Side-chain swaps in a nanobody designed against a DUF493 domain-containing protein

Target, a DUF493 domain-containing protein: MTDKSDAFYKKLKSQLADTALWPTEYLYKFIIPADEDKVKEIHTIFNDMGAVINTKASSKGTYSSVSVNVKMKNPDAVIAKYKEVGEKIEGVISL

Starting binder, a nanobody (VHH): DVQLVESGGGLVQPGGSLRLSCAASGFTFDEYVMSWFRQAPGKEREFIGAISRIGDVTYYADSEKGRFTISRDNSKNTLYLQMNSLRPEDTAVYYCAALDGGILDDVGEYAYWGQGTLVTVSS

Computed backbone of the complex, before any changes:
Amino acid sequence: MTDKSDAFYKKLKSQLADTALWPTEYLYKFIIPADEDKVKEIHTIFNDMGAVINTKASSKGTYSSVSVNVKMKNPDAVIAKYKEVGEKIEGVISL
Amino acid sequence: DVQLVESGGGLVQPGGSLRLSCAASGFTFDEYVMSWFRQAPGKEREFIGAISRIGDVTYYADSEKGRFTISRDNSKNTLYLQMNSLRPEDTAVYYCAALDGGILDDVGEYAYWGQGTLVTVSS
């Protein structure tokens, strides 16, 4: 984890705490390489959380856009999932 | 006012290198996935690659793999494209853009665009 990553998540935590009452629904958006195993890993990471997951392929089929709508208990939980996704799935871009 | 301003384009011989810059203002640069596109004469705008908000993940179109490197400096609100081993077919206007949607290679998913900088690769 880099200094830039730490600074990014620190800012995000403050913004999440300031803009919502917790728990609340949260929308993750990820861009990943077109890979069925990576999409399945997203489902595993959010398993048993009541998440609604939608996947769209790019027009050329080279990557997938994955959205996850899920109730999250607090900003730290939101950030922990961003970190878990980044650790378990190579090449993910979060939005 | 939102602005994206590309610079660093010019005439270069085949095999040469150029570094393009994209200076951003009027929006929170570090909240956007940023991308480079190019448009050759008579062709549609073509996706080159994208970089994550933090700068730790990049995607490149298959045709450009290994020759081009995208980077960003969020403290300077600047996006970069390093182009090496340039070829005549790389001649195009190069654009930076800020992603609003979720589809990297769809120009309609981008909220902000620069004016472009011309790169000409010719002997």
């Amino acid at each position: 984890m880099t200094d830039k990553s730490d600074a990014f998540y620190k800012k995000l935590k403050s913004q999440l705490a300031d803009t919502a009452l917790w728990p609340t629904e949260y929308l993750y958006k990820f861009i990943i390489p077109a890979d069925e195993d990576k999409v399945k890993e997203i489902h595993t990471i959010f398993n048993d959380m009541g998440a609604v997951i939608n996947t769209k392929a790019s027009s050329k089929g080279t990557y997938s856009s994955v959205s996850v709508n899920v109730k999250m208990k607090n900003p730290d939980a939101v950030i922990a999932k961003y970190k878990e996704v980044g650790e378990k799935i190579e090449g993910v871009i979060s939005l | 006012d939102v602005q994206l301003v590309e610079s660093g384009g010019g005439l270069v011989q085949p095999g040469g290198s150029l570094r393009l810059s994209c200076a951003a203002s009027g929006f929170t640069f570090d909240e956007y996935v940023m991308s480079w596109f190019r448009q050759a004469p008579g062709k549609e705008r073509e996706f080159i690659g994208a970089i994550s908000r933090i700068g730790d993940v990049t995607y490149y179109a298959d045709s450009e793999k290994g020759r081009f490197t995208i980077s960003r400096d969020n403290s300077k609100n600047t996006l970069y494209l390093q182009m090496n081993s340039l070829r005549p077919e790389d001649t195009a206007v190069y654009y930076c853009a800020a992603l609003d949607g979720g589809i990297l290679d769809d120009v309609g998913e981008y909220a902000y665009w620069g004016q472009g900088t011309l790169v000409t690769v010719s002997s």

The site centred on the target's strand residues I31, P33 and Y63 and its C-terminal tail, G91 to L95. This largely hydrophobic surface was flanked by the N-terminal region, including F8 and helical K11, and by a polar loop, S58 to K60. Numbering runs sequentially along each chain rather than by an antibody scheme.

All structures and binding effects described here were computed, not measured. Each variant was made from, and compared with, the best design so far, called the baseline.

1. Y59K replaced a CDR2 tyrosine that lay against target I31, P33 and I93 and hydrogen-bonded to the backbone of G91. The swap was predicted to reduce affinity sharply. No reliable pose emerged, probably because a flexible, charged lysine could not substitute for a ring covering hydrophobic residues.

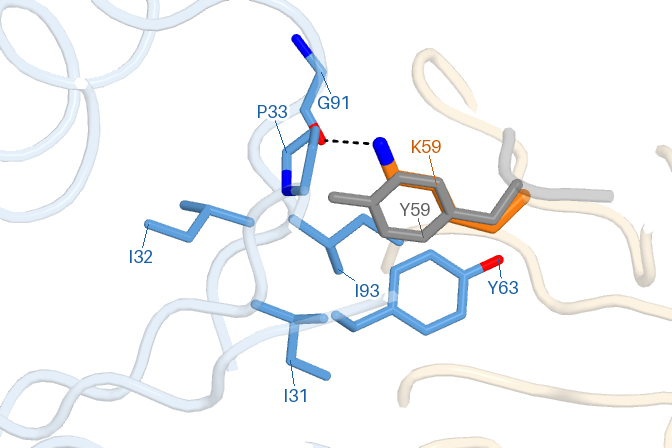
Y59K beside target I31, P33, G91 and I93, with the old side chain gray, the new one orange and target residues blue. These views use one predicted model apiece and draw its polar contacts as dashes; only those that persist from model to model count as bonds in the text.

2. I54R changed a CDR2 isoleucine that touched target K4, S5 and F8. The computed verdict was detrimental. Arginine kept only the S5 contact, and binder R53 lost its hydrogen bond to the target's S94 side chain. Giving up nonpolar contact with F8 while bringing positive charge near K4 may explain the cost.

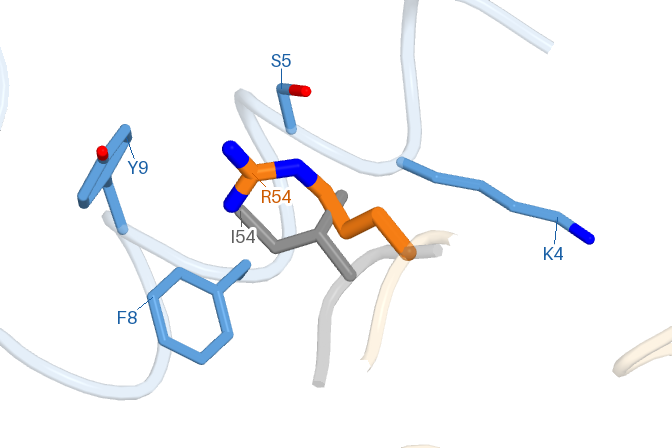
I54R with target K4, S5, F8 and Y9.

3. V57Q altered a CDR2 valine resting on target G91, V92 and I93. This binder was a weaker predicted hit than the baseline. Glutamine only grazed those residues, while binder S52 lost contact with target I93 and binder R53 lost its bond to the S94 side chain. A compact, nonpolar group seemed to seat the tail better.

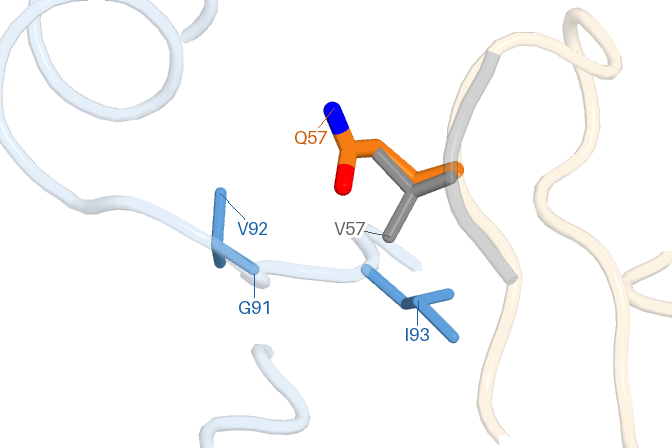
V57Q with target G91, V92 and I93.

4. S52F put phenylalanine in place of a small CDR2 serine that touched target I93. The variant was expected to grip far more loosely than the baseline. It could not be placed with confidence, suggesting too little room for a ring beside the tail.

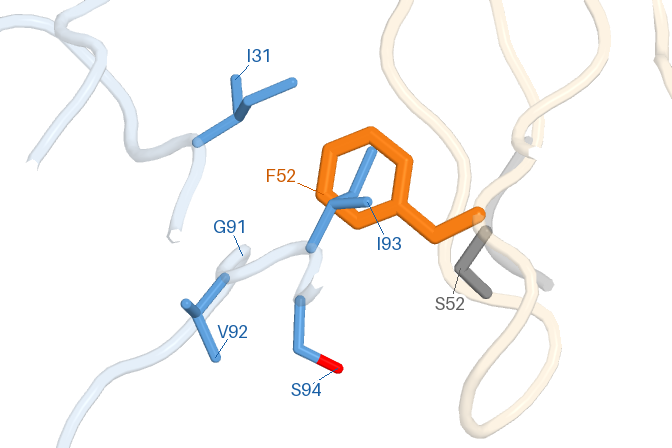
S52F laid onto the baseline pose, with target I31 and G91 to S94.

5. S52M exchanged the same serine, next to target I93, for methionine. The modelled hold on the target became looser. The binder adopted a different pose, with methionine against target L95. Both swaps at this position suggested that the original arrangement depended on a small residue.

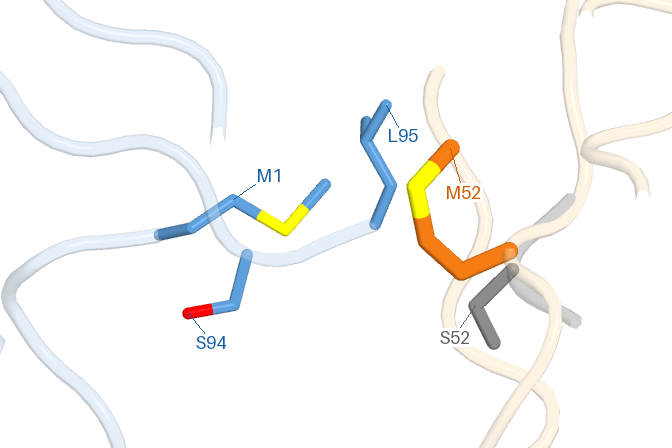
S52M with target M1, S94 and L95, the baseline binder laid onto the variant's pose.

6. L99K replaced a CDR3 leucine in contact with target L95. The predicted effect was a large loss of affinity. No dependable complex was obtained, plausibly because burying a charge against leucine strips away its water without compensation.

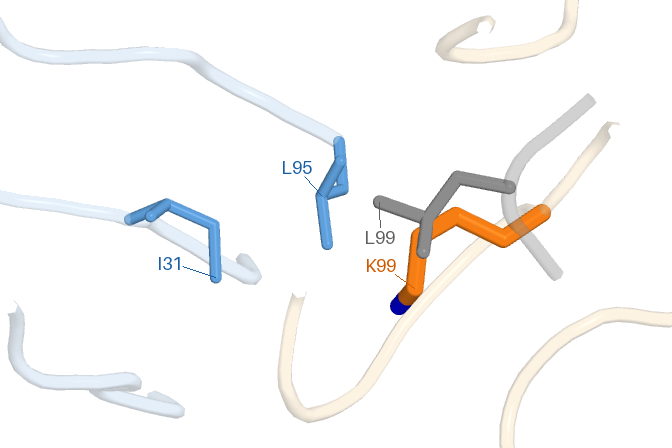
L99K with target I31 and L95.

7. L104F changed a CDR3 leucine that leaned on target I31 and Y63 and hydrogen-bonded to Y63 through its own backbone. The swap was computed to be inconsequential, and the baseline stood. Phenylalanine touched both residues, but the backbone bond disappeared, as did a bond from binder D105 to Y63. The ring's larger surface may have offset these losses.

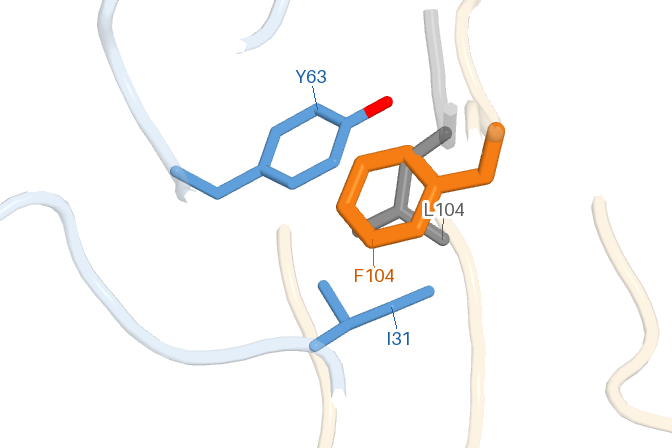
L104F with target I31 and Y63.

8. D30E lengthened a CDR1 aspartate that formed a salt bridge with target K11. The result was a predicted hit comparable to the baseline. Glutamate kept the bridge, so the flexible lysine apparently accommodated either length of acid.

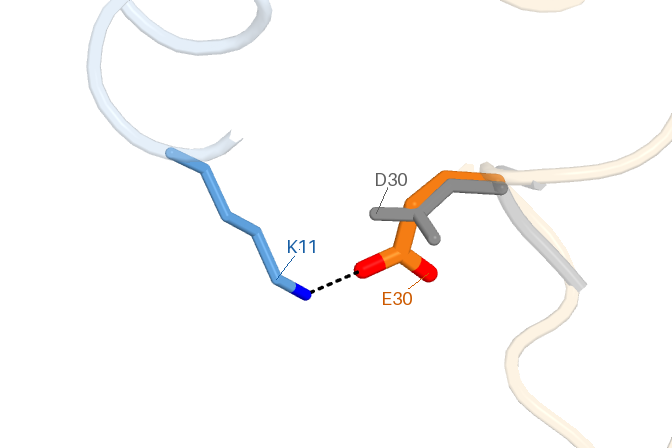
D30E with target K11.

9. D30I removed the charge that paired with target K11. This binder was expected to grip about as tightly as the baseline. Isoleucine settled against target F8, and binder I54 gained contact with target Y9. Either the salt bridge contributed little or the new packing made up for it; neither swap at position 30 was kept.

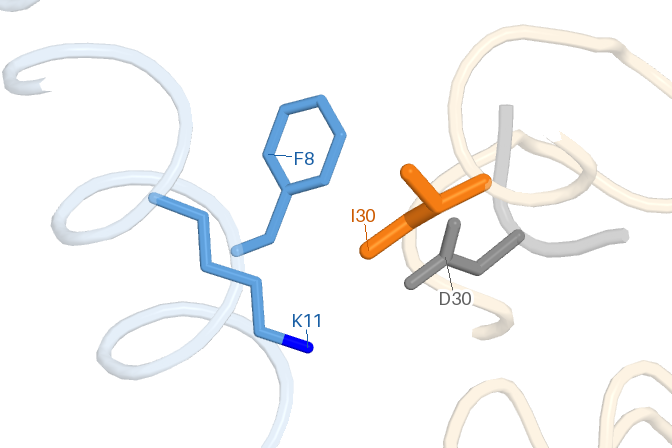
D30I with target F8 and K11.

10. D105L replaced a CDR3 aspartate whose backbone and side chain both hydrogen-bonded to target Y63. The predicted hold loosened. The pose was uncertain, but leucine's side chain cannot form hydrogen bonds and probably suited the nearby polar loop poorly.

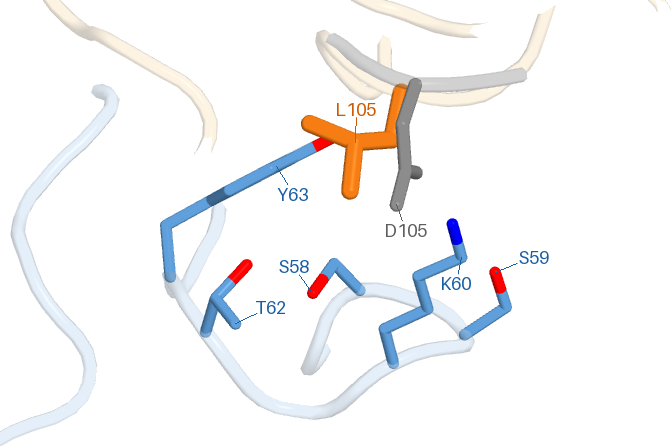
D105L laid onto the baseline pose, with target S58, S59, K60 and Y63.

11. L104Y introduced tyrosine where leucine met target I31 and Y63. The change was modelled as strongly affinity-reducing, and no trustworthy pose resulted. Since phenylalanine had been tolerated, the added hydroxyl was the likely cause, through crowding or burial without a partner.

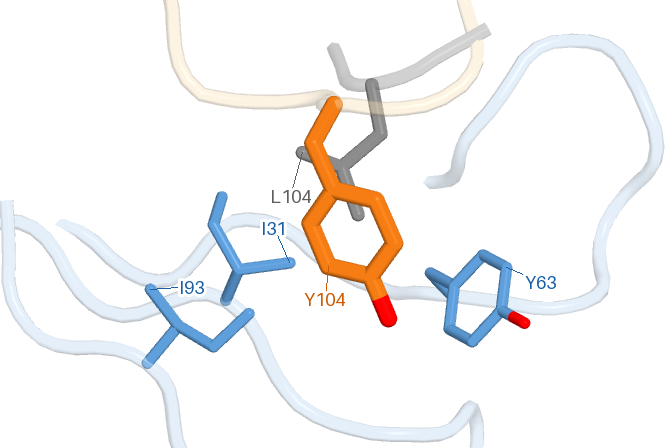
L104Y with target I31, Y63 and I93.

12. V33Y enlarged a CDR1 valine that touched target L95. The computed verdict was severely detrimental. The binder found no convincing placement, perhaps because tyrosine demanded space occupied by the end of the target's tail.

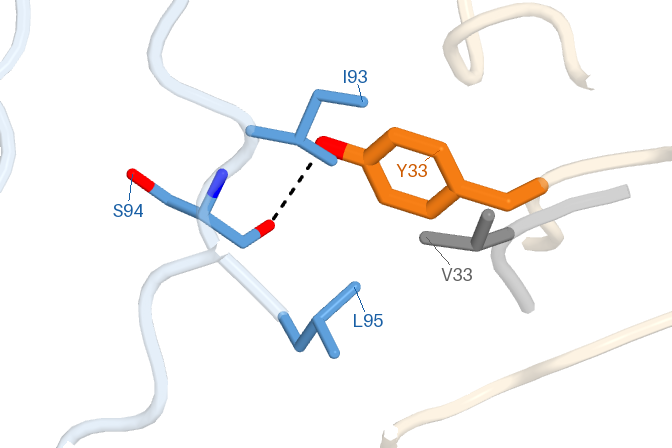
V33Y with target I93, S94 and L95.

13. G102T added a side chain to a CDR3 glycine that only brushed target I31, Y63, S65 and L95. This was a stronger predicted hit, and it became the baseline. Threonine hydrogen-bonded to S65 and nestled against L95, while binder I54 gained contact with target Y9. Its hydroxyl and methyl groups appeared to fill a gap between a polar and a nonpolar neighbour.

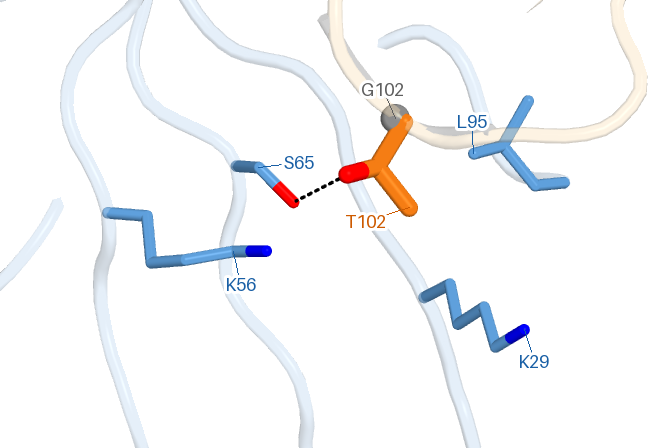
G102T with target K29, K56, S65 and L95.

14. R53Q changed a CDR2 arginine that lay against target F8 and L95 and hydrogen-bonded to both the backbone and side chain of S94. The variant was expected to grip more tightly, and the swap was carried forward with G102T. Glutamine kept only the bond to the S94 backbone. Elsewhere, binder E31 gained a salt bridge with target K11, T102 reached target K29, and D105 bonded to the backbone of target S59. Binder I54 lost target F8 and Y9, and V57 lost target V92. Removing a bulky, positive residue may have let the binder settle differently on this lysine-bearing surface, since the local contacts alone did not explain the gain.

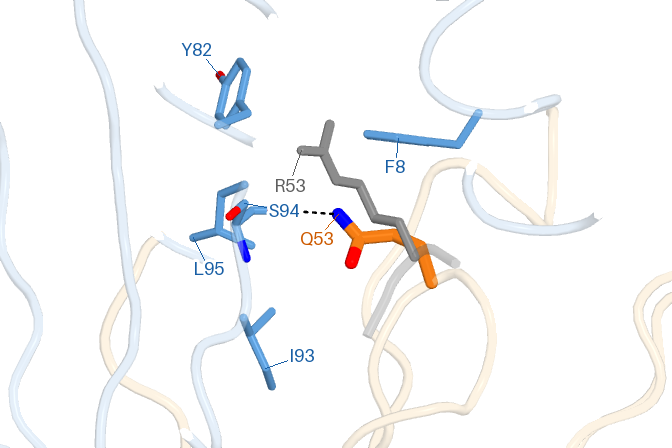
R53Q with target F8, Y82, I93, S94 and L95.

15. L99M exchanged the leucine against target L95 for methionine. The modelled hold was neither tighter nor looser, so leucine stayed. Methionine touched target I31 as well as L95, while binder I54 lost target K4. Set beside L99K, this suggested that nonpolar character mattered more here than exact shape.

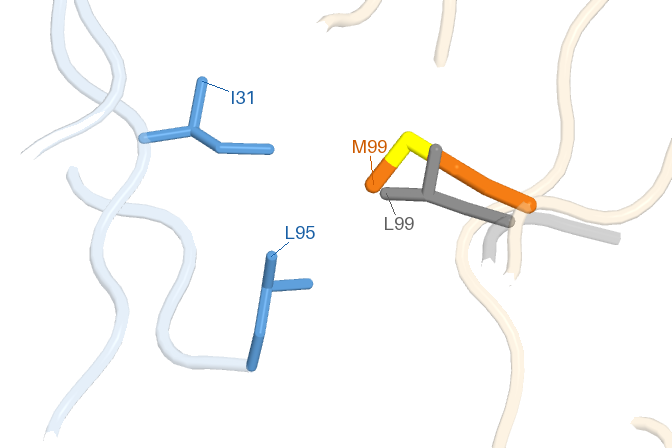
L99M with target I31 and L95.

16. T102K replaced the threonine that touched target K29 and L95 and hydrogen-bonded to S65. Predicted affinity fell steeply. Lysine lay along S65 and bonded to target S67, and binder I103 gained contact with target K56, but the K29 and L95 contacts vanished. The long side chain probably overshot the gap and brought unwelcome charge near the target's lysines.

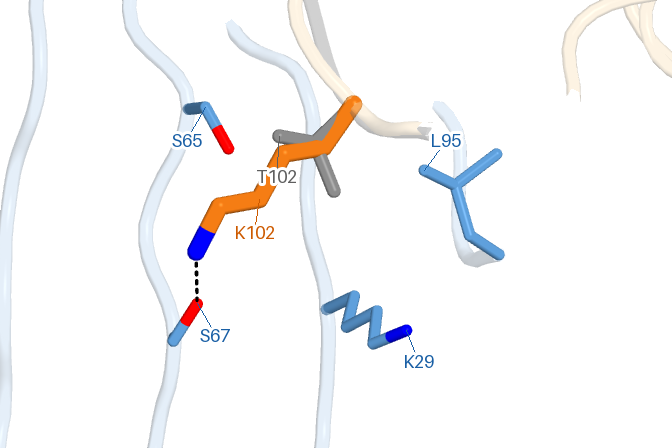
T102K with target K29, S65, S67 and L95.

17. T102V traded a hydroxyl for a methyl group on the same threonine, between target K29, S65 and L95. The computed verdict was inconsequential, and threonine remained. Valine touched S65 and L95 and hydrogen-bonded to S65 through its own backbone. The advantage over glycine therefore seemed to come from a small, branched shape, with the hydroxyl dispensable.

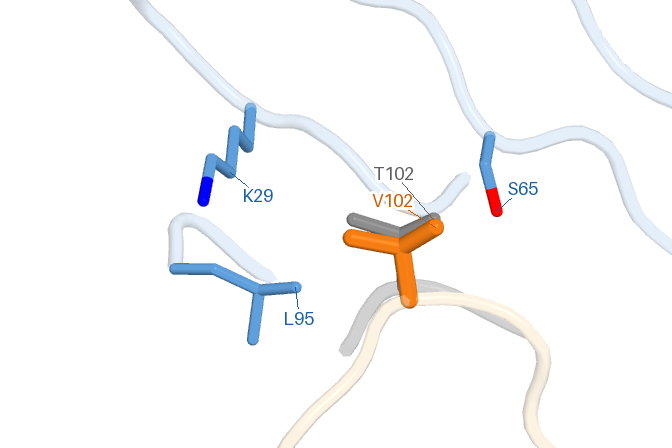
T102V with target K29, S65 and L95.

18. D105T altered the aspartate that, in this baseline, rested on target S59 and hydrogen-bonded to its side chain and to the backbones of S59 and K60. This binder was a far weaker predicted hit and had no well-defined pose. As with leucine, loss of the carboxylate was the likely reason, and a neutral hydroxyl appeared to be no substitute.

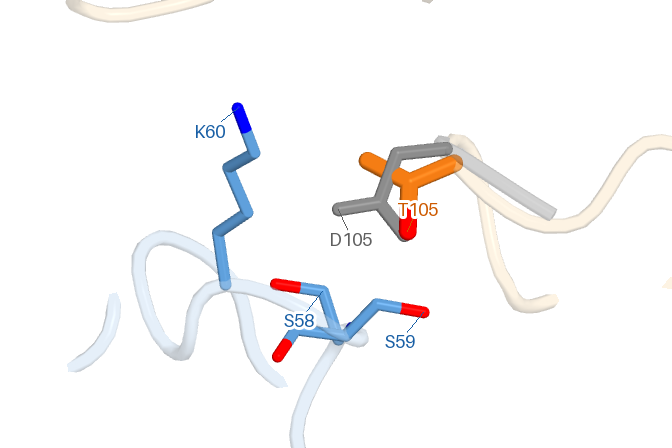
D105T laid onto the baseline pose, with target S58, S59 and K60.

19. L104V shortened the leucine against target I31 and Y63. The variant was expected to grip more tightly than the baseline, and the swap was kept. Valine preserved both contacts, and binder I103 gained contact with target K56. Binder D105 exchanged its hydrogen bonds with target S59 and K60 for one with S58. The smaller side chain may have allowed CDR3 to sit more favourably than leucine or either aromatic residue did.

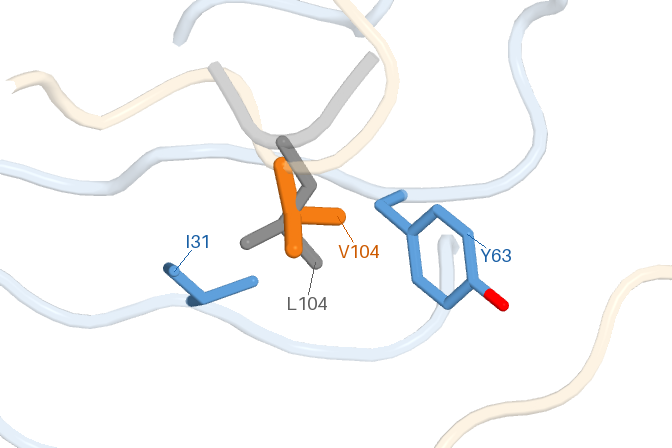
L104V with target I31 and Y63.

The best design overall was R53Q/G102T/L104V, which was predicted to bind far better than the start and had a confidently modelled interface.

Final sequence: DVQLVESGGGLVQPGGSLRLSCAASGFTFDEYVMSWFRQAPGKEREFIGAISQIGDVTYYADSEKGRFTISRDNSKNTLYLQMNSLRPEDTAVYYCAALDGTIVDDVGEYAYWGQGTLVTVSS

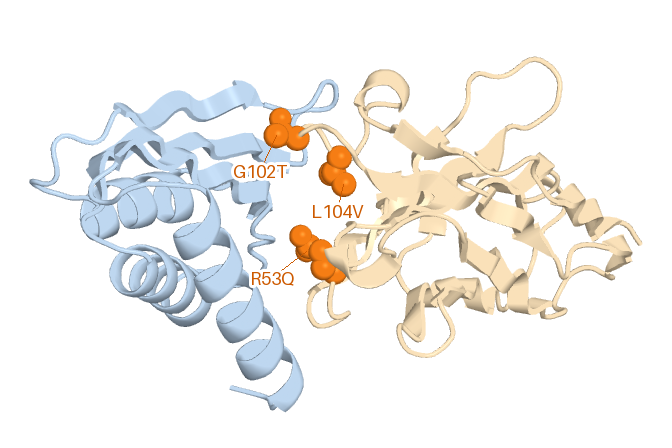
The final complex, with the target pale blue, the binder pale orange and the R53Q/G102T/L104V side chains as orange spheres.

For this target, the predictions favoured close, uncrowded coverage of the hydrophobic strands and tail. Binder Y59 supplied a ring across target I31, P33, Y63 and I93, along with hydrogen bonds to the target's backbone, while framework F47 also met Y63. Nonpolar side chains were preferred at binder positions 54, 57 and 99, and small, branched ones at 102 (threonine or valine) and 104 (valine). Around this core, the favoured polar residues were glutamine at 53, bonding to the backbone of target S94, and aspartate at 105, facing the target's S58 to K60 loop. Binder E31 paired with target K11, and position 30 accepted either an acid or isoleucine. The predictions argued against bulk at binder positions 33 and 52, glutamine at 57, tyrosine at 104, removal of the acid at 105, and positive charge at 54, 59, 99 or 102.